# Side-chain changes in a nanobody against a bacterial phosphatase domain

The target is a phosphotyrosine protein phosphatase I domain-containing protein from a Candidatus Uhrbacteria bacterium.

Target sequence: MGMKILTMCAFGKNRSRYLAEYLEKKGYDTDFAGVCQDHDEVQEKIDVADVIIAVHPDIKEQLQLWYDVKQKMIIGLNVEDRPEVVLPEGKTLDGEAWGDFQEKEVYPKLIKDIEERLK

Starting nanobody, numbered sequentially along the chain: QVQLVESGGGLVQPGGSLRLSCVDSRSIFSIAMSNWYRQAPGKERELVAALSPNGRTRYADSVKGRFTISRDNAKNTVYLQMRDLKPEDTAVYYCNLFVDSGSDYFPWGQGTQVTVSS

The predicted pose of the binder on its target:
């Protein structure tokens, strides 16, 4: 069956892109987007998707607020990538450190969450 | 030390109005998705209004027609204008941003209390 999966994060650059690429390598038909991207472009991706995976409850809430999701299945993960929530209070990251944080701390948790859901 | 500061809450009678402010020291509201949330006692935080970088707005059904989100980039401020307030609007209100790149998030502030009672 040609089930189309759309992964969603804030800007479509990190969590959703990484997850979509991961699932594509496992044989799923995937796309990705961010709730903050161009509304018409994101709505088109939603319209053709069968399942939407929101990487965080905040993203799921924004998705349902901004877009017409009709009756599509929405799977909510709980993967935070805000350093101040994950790291010591007040700490911020920039540039290369931000990218390293994504690769070392965020993406592994994303994969763990989705694998538990695929069982 | 980057932190969003909410203000403008208070005690108001049903049908009243309040304007909340969210101030940030960085000039990033023009490139941010700006959000207002609220949390009533014993309930989970809920998103009530959002404003995109290009000016689109969205509102929870419970506040449509009564609340208006806006921003003033020159003052680094996002507002939530609340009209026709009801007891069920009683909550602590928080602002937060989605920002693309680097340090692209803000920690939750203390919020501002809105109490609607007769």
């Amino acid at each position: 069956m040609g089930m189309k999966i759309l992964t969603m994060c804030a800007f479509g650059k990190n969590r959703s892109r990484y997850l979509a690429e991961y699932l594509e390598k496992k044989g799923y038909d995937t796309d990705f987007a961010g709730v903050c991207q161009d509304h018409d472009e994101v709505q088109e991706k939603i319209d053709v998707a069968d399942v939407i995976i929101a990487v965080h409850p905040d993203i799921k809430e924004q998705l349902q607020l901004w877009y017409d999701v009709k009756q599509k299945m929405i799977i909510g993960l709980n993967v935070e990538d805000r350093p101040e929530v994950v790291l010591p209070e007040g700490k911020t990251l920039d540039g290369e450190a931000w990218g390293d944080f994504q690769e070392k701390e965020v993406y592994p948790k994303l994969i763990k969450d989705i694998e538990e859901r695929l069982k | 030390q980057v932190q969003l500061v909410e203000s403008g809450g208070g005690l108001v009678q049903p049908g009243g109005s309040l304007r909340l402010s969210c101030v940030d020291s960085r000039s990033i509201f023009s490139i941010a998705m700006s959000n207002w949330y609220r949390q009533a006692p014993g309930k989970e935080r809920e998103l009530v209004a959002a404003l995109s970088p290009n000016g689109r707005t969205r509102y929870a059904d419970s506040v449509k027609g009564r609340f208006t989100i806006s921003r003033d980039n020159a003052k680094n401020t996002v507002y939530l204008q609340m009209r026709d307030l009801k007891p069920e609007d009683t909550a602590v209100y928080y602002c937060n941003l989605f920002v693309d790149s680097g340090s692209d998030y803000f920690p939750w502030g203390q919020g501002t209390q809105v109490t609607v009672s007769s």

Every structure and effect described here is a computed prediction, not a measurement.

## 1. Met33Val

Met33, in the binder's CDR1, packs against the target's Cys36 and Trp66. After Met33Val, the binder is predicted to hold the target more loosely than the baseline, the best design so far, which here is the starting nanobody. No reliable binding pose emerges. Valine is short and branched, so it probably cannot span the space that methionine fills. Met33 stays.

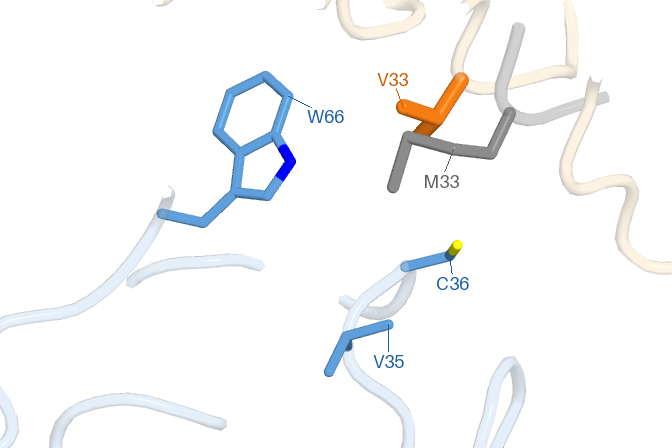
Met33Val beside target Val35, Cys36 and Trp66, with the old side chain gray, the new one orange and target residues blue. Each close-up shows one of several predicted models, with close polar atoms joined by dashes; the text counts only contacts that most of the models share.

## 2. Tyr59Arg and Phe98Leu

The binder's Tyr59, in CDR2, only grazes target Leu65, whereas Phe98, in CDR3, contacts target Ala10, Phe11, Val35, Cys36, Ile59 and Gln62. The double mutant's predicted binding is on par with the baseline's. Arg59 remains peripheral, and Leu98 keeps Ala10, Cys36 and Gln62. Leucine may supply enough nonpolar bulk, although the two effects cannot be separated. Neither change is kept.

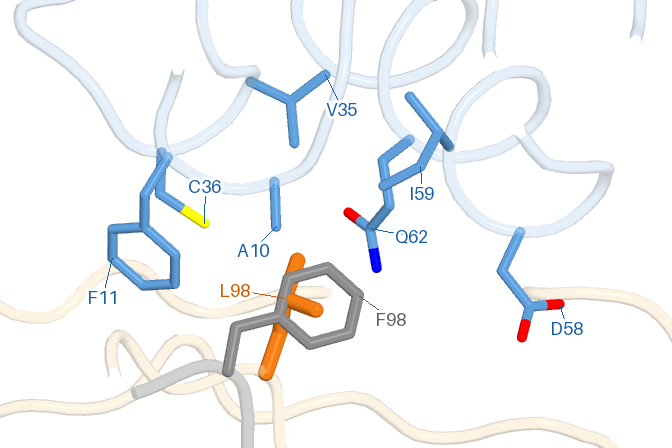
Phe98Leu with target Ala10, Phe11, Val35, Cys36, Ile59 and Gln62.

## 3. Phe98Trp

The binder's Phe98 lies between target loop residues, including Ala10 and Cys36, and the helix bearing Ile59 and Gln62. Introduced into the baseline, Phe98Trp produces a predicted gain in binding. Tryptophan keeps all the old partners except Phe11, so its advantage probably comes from the larger ring filling this mostly nonpolar pocket more completely. This mutant becomes the baseline.

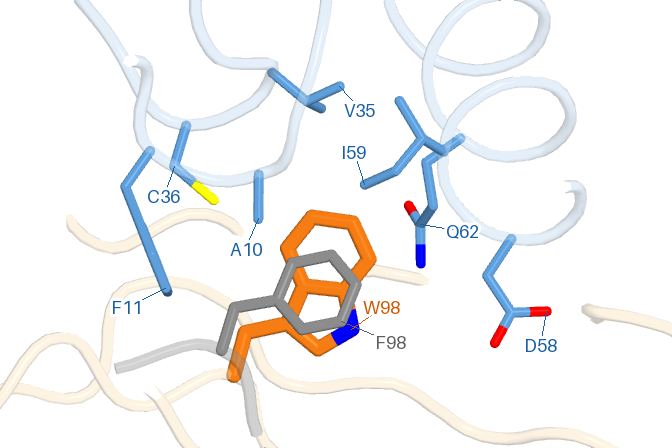
Phe98Trp with target Ala10, Phe11, Val35, Cys36, Ile59 and Gln62.

## 4. Trp98Val

The binder's Trp98 now rests against target Ala10, Val35, Cys36, Ile59 and Gln62. After Trp98Val, the modelled hold on the target is far looser than the baseline's, and the complex has no dependable pose. Valine is hydrophobic but likely too short to fill the pocket. Tryptophan is retained.

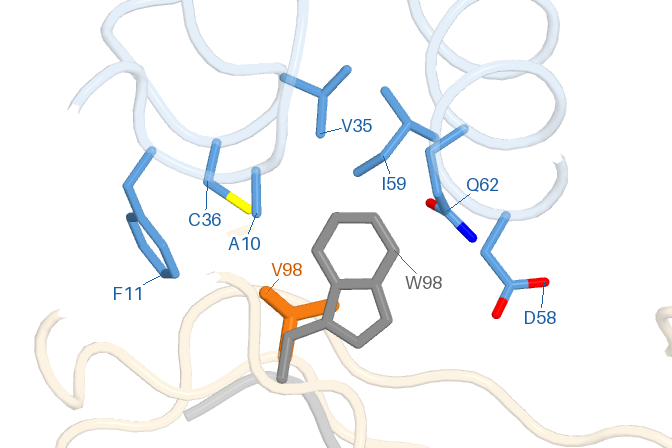
Trp98Val with target Ala10, Val35, Cys36, Ile59 and Gln62.

## 5. Ala32Leu

Ala32, in the binder's CDR1, sits against target Phe11 and Cys36. For the Ala32Leu mutant, computed binding is weaker than the baseline's. Leucine touches the same residues, but contacts shift elsewhere: binder Tyr37 gains a hydrogen bond to target Glu61, for example, while binder Leu47 stops packing on Glu61 and Gln62. The extra bulk may push the binder out of its snug fit. Ala32 stays.

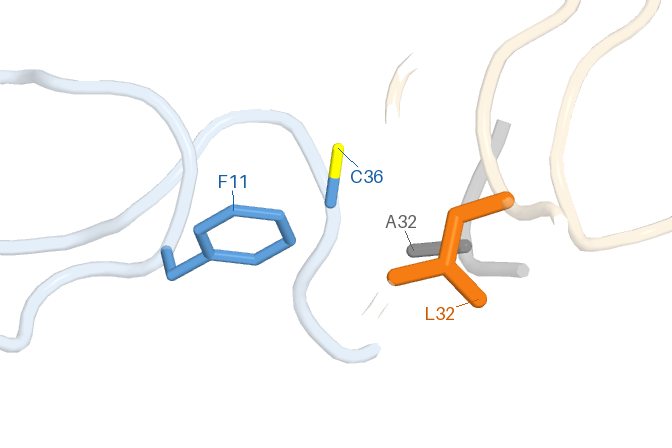
Ala32Leu with target Phe11 and Cys36.

## 6. Asp100Thr

The binder's Asp100, in CDR3, touches target Phe11 and forms a salt bridge with Lys13. Placed in the baseline, Asp100Thr makes no net difference to predicted binding. Threonine still meets Phe11 and hydrogen-bonds to Lys13, and new hydrogen bonds appear elsewhere. A neutral polar partner therefore seems adequate for this lysine. The baseline keeps Asp100.

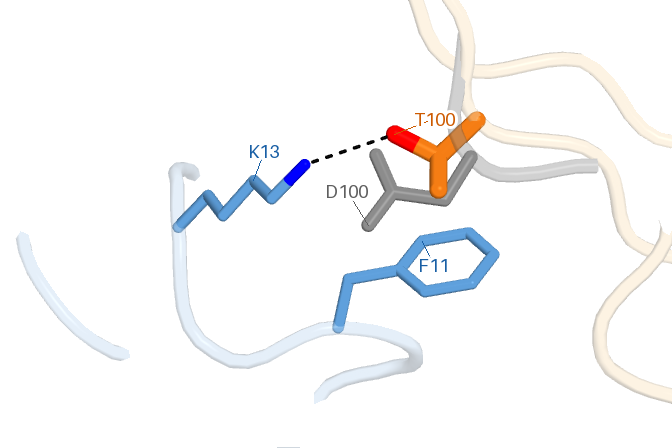
Asp100Thr with target Phe11 and Lys13.

## 7. Ala32Gly

This change removes the methyl group that the binder's Ala32 presents to target Phe11 and Cys36. After Ala32Gly, the binder is expected to hold on about as tightly as the baseline. Glycine hardly reaches either residue, while neighbouring binder Met33 picks up target Val35. Taken with the leucine mutant, this suggests that staying small matters more here than making contact. The change is not adopted.

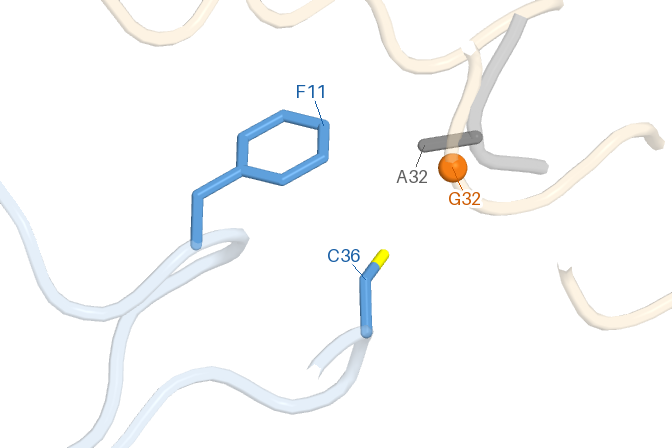
Ala32Gly with target Phe11 and Cys36.

## 8. Asn35His and Arg58Lys

The binder's Asn35, in CDR1, hydrogen-bonds to target Gln62, and its Arg58, in CDR2, lies against target Leu65 and Trp66. With both replaced, predicted binding matches the baseline's. His35 preserves the hydrogen bond and also packs on Gln62, while Lys58 keeps both of arginine's partners. Each replacement plausibly does the same job as the original. Neither is carried forward.

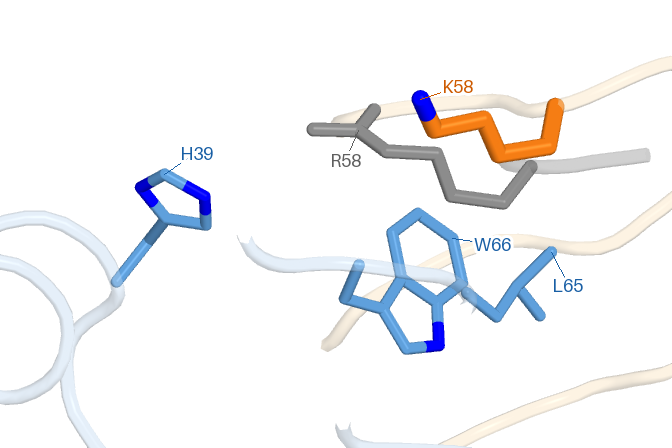
Arg58Lys with target His39, Leu65 and Trp66.

## 9. Pro107Val

Pro107, late in the binder's CDR3, only brushes target Glu84. Introduced into the baseline, Pro107Val produces a loss in computed binding. Valine makes no lasting target contact, and binder Asp104 loses its packing on target Phe11. Because proline touches so little, its value may lie in restraining the loop's backbone. Pro107 stays.

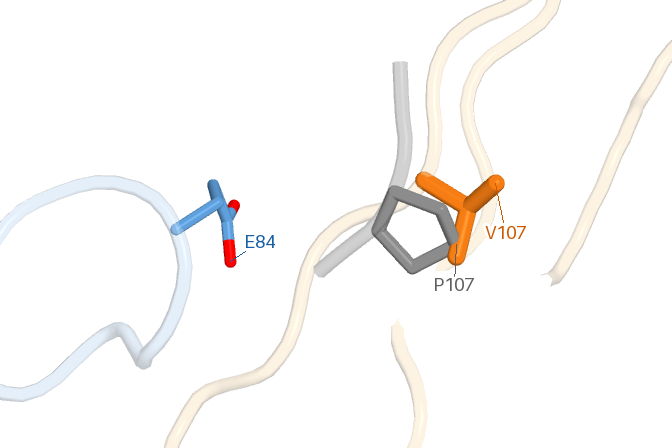
Pro107Val with target Glu84.

## 10. Arg58Ala and Ser103Pro

The binder's Arg58 packs against target Leu65 and Trp66. Its Ser103, in CDR3, hydrogen-bonds to the backbone of target Leu93 and touches the target's own Trp98. After both changes, the binder is predicted to grip far more tightly than the baseline.

Ala58 keeps both contacts, and Pro103 still meets target Trp98 but gives up the hydrogen bond, so the contacts alone do not explain the gain. Alanine may suit a nonpolar patch better than a long charged chain, and proline may stiffen CDR3, but neither change is tested alone. The pair enters the baseline.

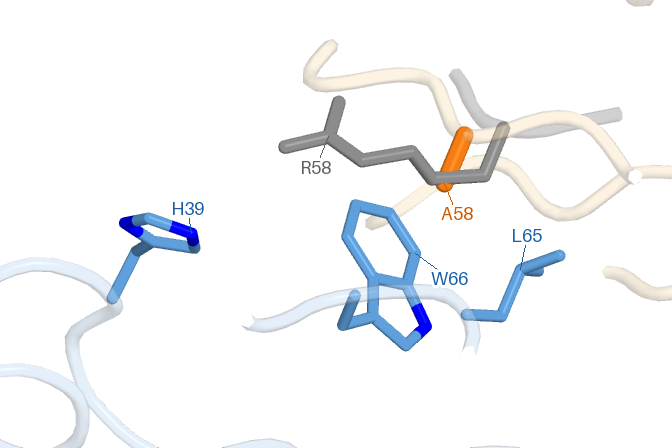
Arg58Ala with target His39, Leu65 and Trp66.

## 11. Trp98Ser

In the new baseline, the binder's Trp98 contacts target Ala10, Cys36, Asp58, Ile59 and Gln62. The Trp98Ser mutant's predicted binding is far weaker, and no trustworthy pose is found. Small, polar serine presumably leaves the pocket unfilled, as valine seems to. Trp98 stays.

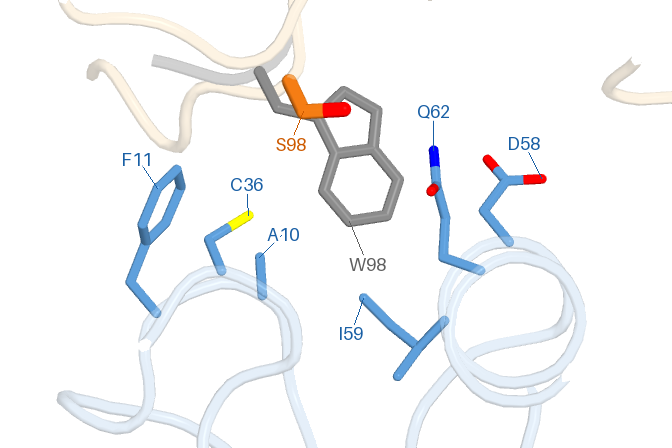
Trp98Ser, laid onto the baseline's pose, with target Ala10, Cys36, Asp58, Ile59 and Gln62.

## 12. Ser52Gln

Ser52, in the binder's CDR2, rests on target Trp66. Added to the baseline, Ser52Gln leaves modelled binding essentially unchanged. Glutamine meets the same ring and finds no further partner, so the position appears to have room for a longer polar chain without rewarding it. Serine is retained.

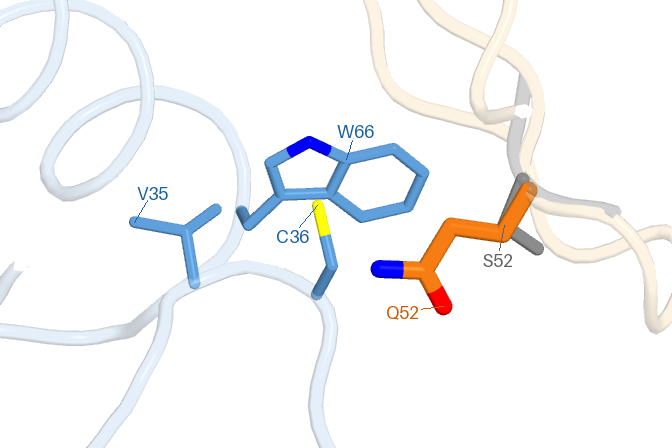
Ser52Gln with target Val35, Cys36 and Trp66.

## 13. Thr57Asp

The binder's Thr57, also in CDR2, makes only glancing contact with target Trp66. After Thr57Asp, the predicted hold is about as tight as the baseline's. Aspartate is equally marginal, and its charge probably lies too far from the interface to matter. The change is set aside.

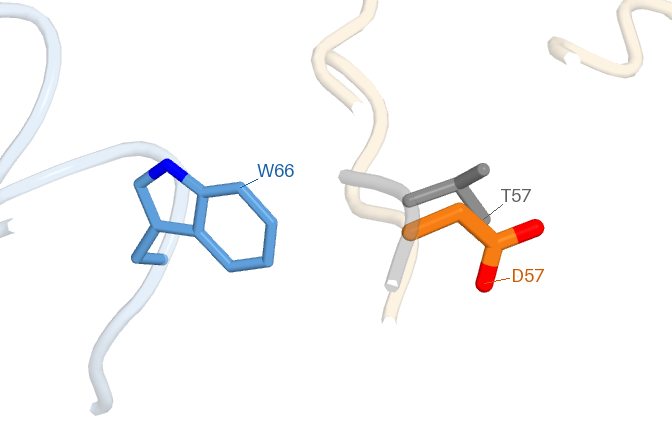
Thr57Asp with target Trp66.

## 14. Val99Trp

Val99, in the binder's CDR3, scarcely touches target Phe11. The Val99Trp mutant's computed binding is on par with the baseline's. Even tryptophan only skims Phe11, suggesting that this side chain, unlike its neighbour at 98, faces no pocket to fill. Val99 stays.

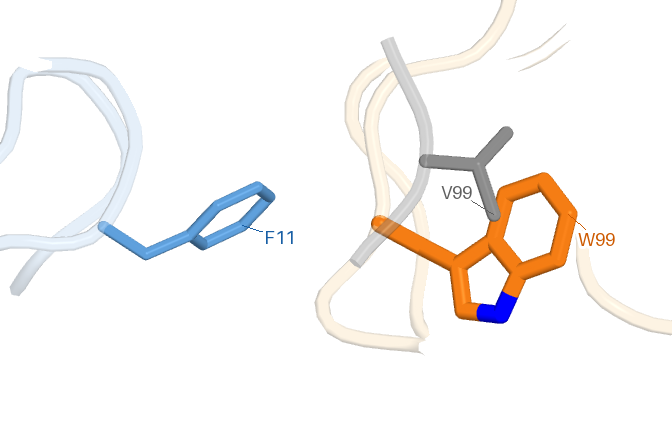
Val99Trp with target Phe11.

## 15. Arg56Gly

The binder's Arg56, in CDR2, packs against target His39 and Trp66 and forms a salt bridge with Asp40. Introduced into the baseline, Arg56Gly lowers predicted binding. Glycine retains only a faint contact with Trp66. The lost packing and the lost charge pair could both contribute. Arginine is kept.

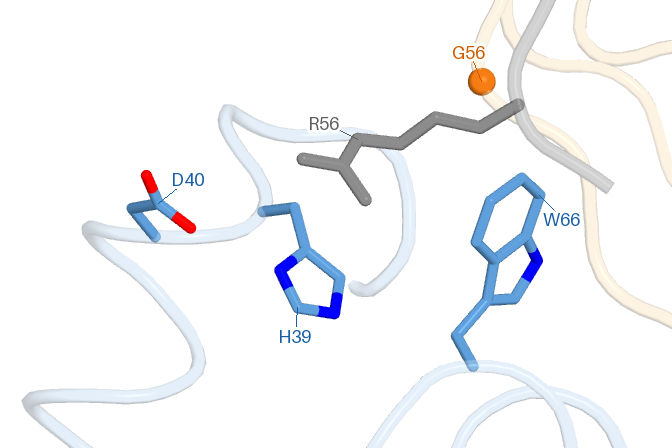
Arg56Gly with target His39, Asp40 and Trp66.

## 16. Phe106Asp

Phe106, in the binder's CDR3, lies against target Ala10 and Arg82. After Phe106Asp, the binder is expected to hold on more loosely than the baseline. Aspartate forms no salt bridge with Arg82 and merely grazes target Glu84, another acid. The aromatic ring's broad surface is probably what this site needs. Phe106 stays.

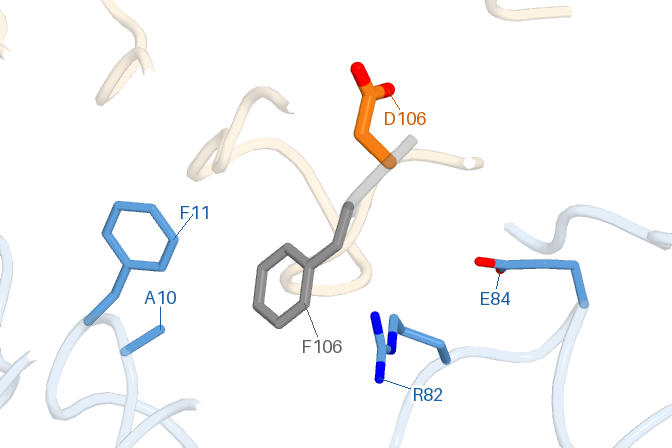
Phe106Asp with target Ala10, Arg82 and Glu84.

## 17. Arg56Gln

Here a neutral amide replaces the binder's Arg56, which reaches target His39, Asp40 and Trp66. This mutant's predicted binding is weaker than the baseline's. Glutamine packs on Trp66 but loses His39 and the salt bridge. Together with the glycine mutant, this implies that touching Trp66 is not enough and that arginine's reach, charge or both matter. Arg56 remains.

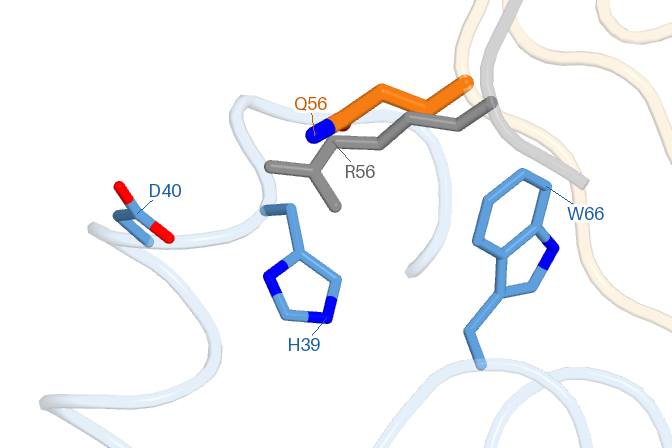
Arg56Gln with target His39, Asp40 and Trp66.

## 18. Gly102Asp

Gly102, in the binder's CDR3, has only slight contact with target Asn14 and Trp98. Introduced into the baseline, Gly102Asp produces a gain in computed binding. Aspartate hydrogen-bonds to the backbone of target Gly95. Nearby, binder Ser101 gains a backbone hydrogen bond to target Lys13, and binder Pro103 packs on target Pro83. The new side chain likely anchors the loop where glycine could not. The change is kept.

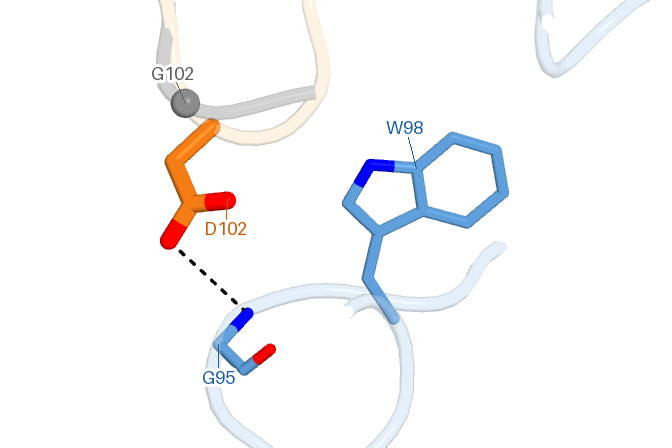
Gly102Asp with target Gly95 and Trp98.

## The resulting design

The best design carries Arg58Ala, Phe98Trp, Gly102Asp and Ser103Pro. Its interface is modelled with confidence, and its predicted binding is far stronger than the starting nanobody's.

Final sequence: QVQLVESGGGLVQPGGSLRLSCVDSRSIFSIAMSNWYRQAPGKERELVAALSPNGRTAYADSVKGRFTISRDNAKNTVYLQMRDLKPEDTAVYYCNLWVDSDPDYFPWGQGTQVTVSS

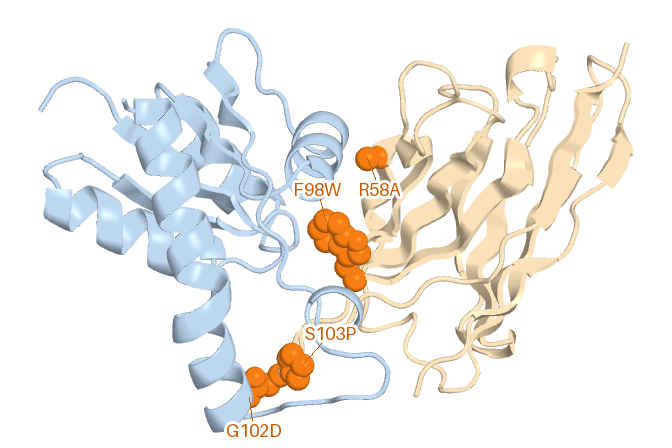
The whole final complex, with the target pale blue, the binder pale orange and side chains that differ from the start as orange spheres.

## What the target wants from a binder

The predictions favor a large hydrophobic residue at binder position 98, in the pocket formed by target Ala10, Cys36, Ile59 and Gln62. Tryptophan is the best of those tried. Around target Trp66, they favor methionine at binder position 33 and arginine at 56, which also reaches target His39 and, in some models, Asp40. Binder position 35 supplies a hydrogen bond to target Gln62, and the framework's Leu47 rests on the same helix.

Along the rest of CDR3, the models prefer a polar partner for target Lys13 at 100, aspartate at 102 to meet the backbone of target Gly95, phenylalanine at 106 against target Ala10 and Arg82, and proline at 107. Ala58 and Pro103 are favored as a pair, with their separate contributions unknown.

The changes to avoid, by these predictions, are small residues at 98 above all, followed by leucine's bulk at 32, valine at 33 or 107, shorter neutral residues at 56 and aspartate at 106. The replacements tried at binder positions 52, 57 and 99 make little predicted difference.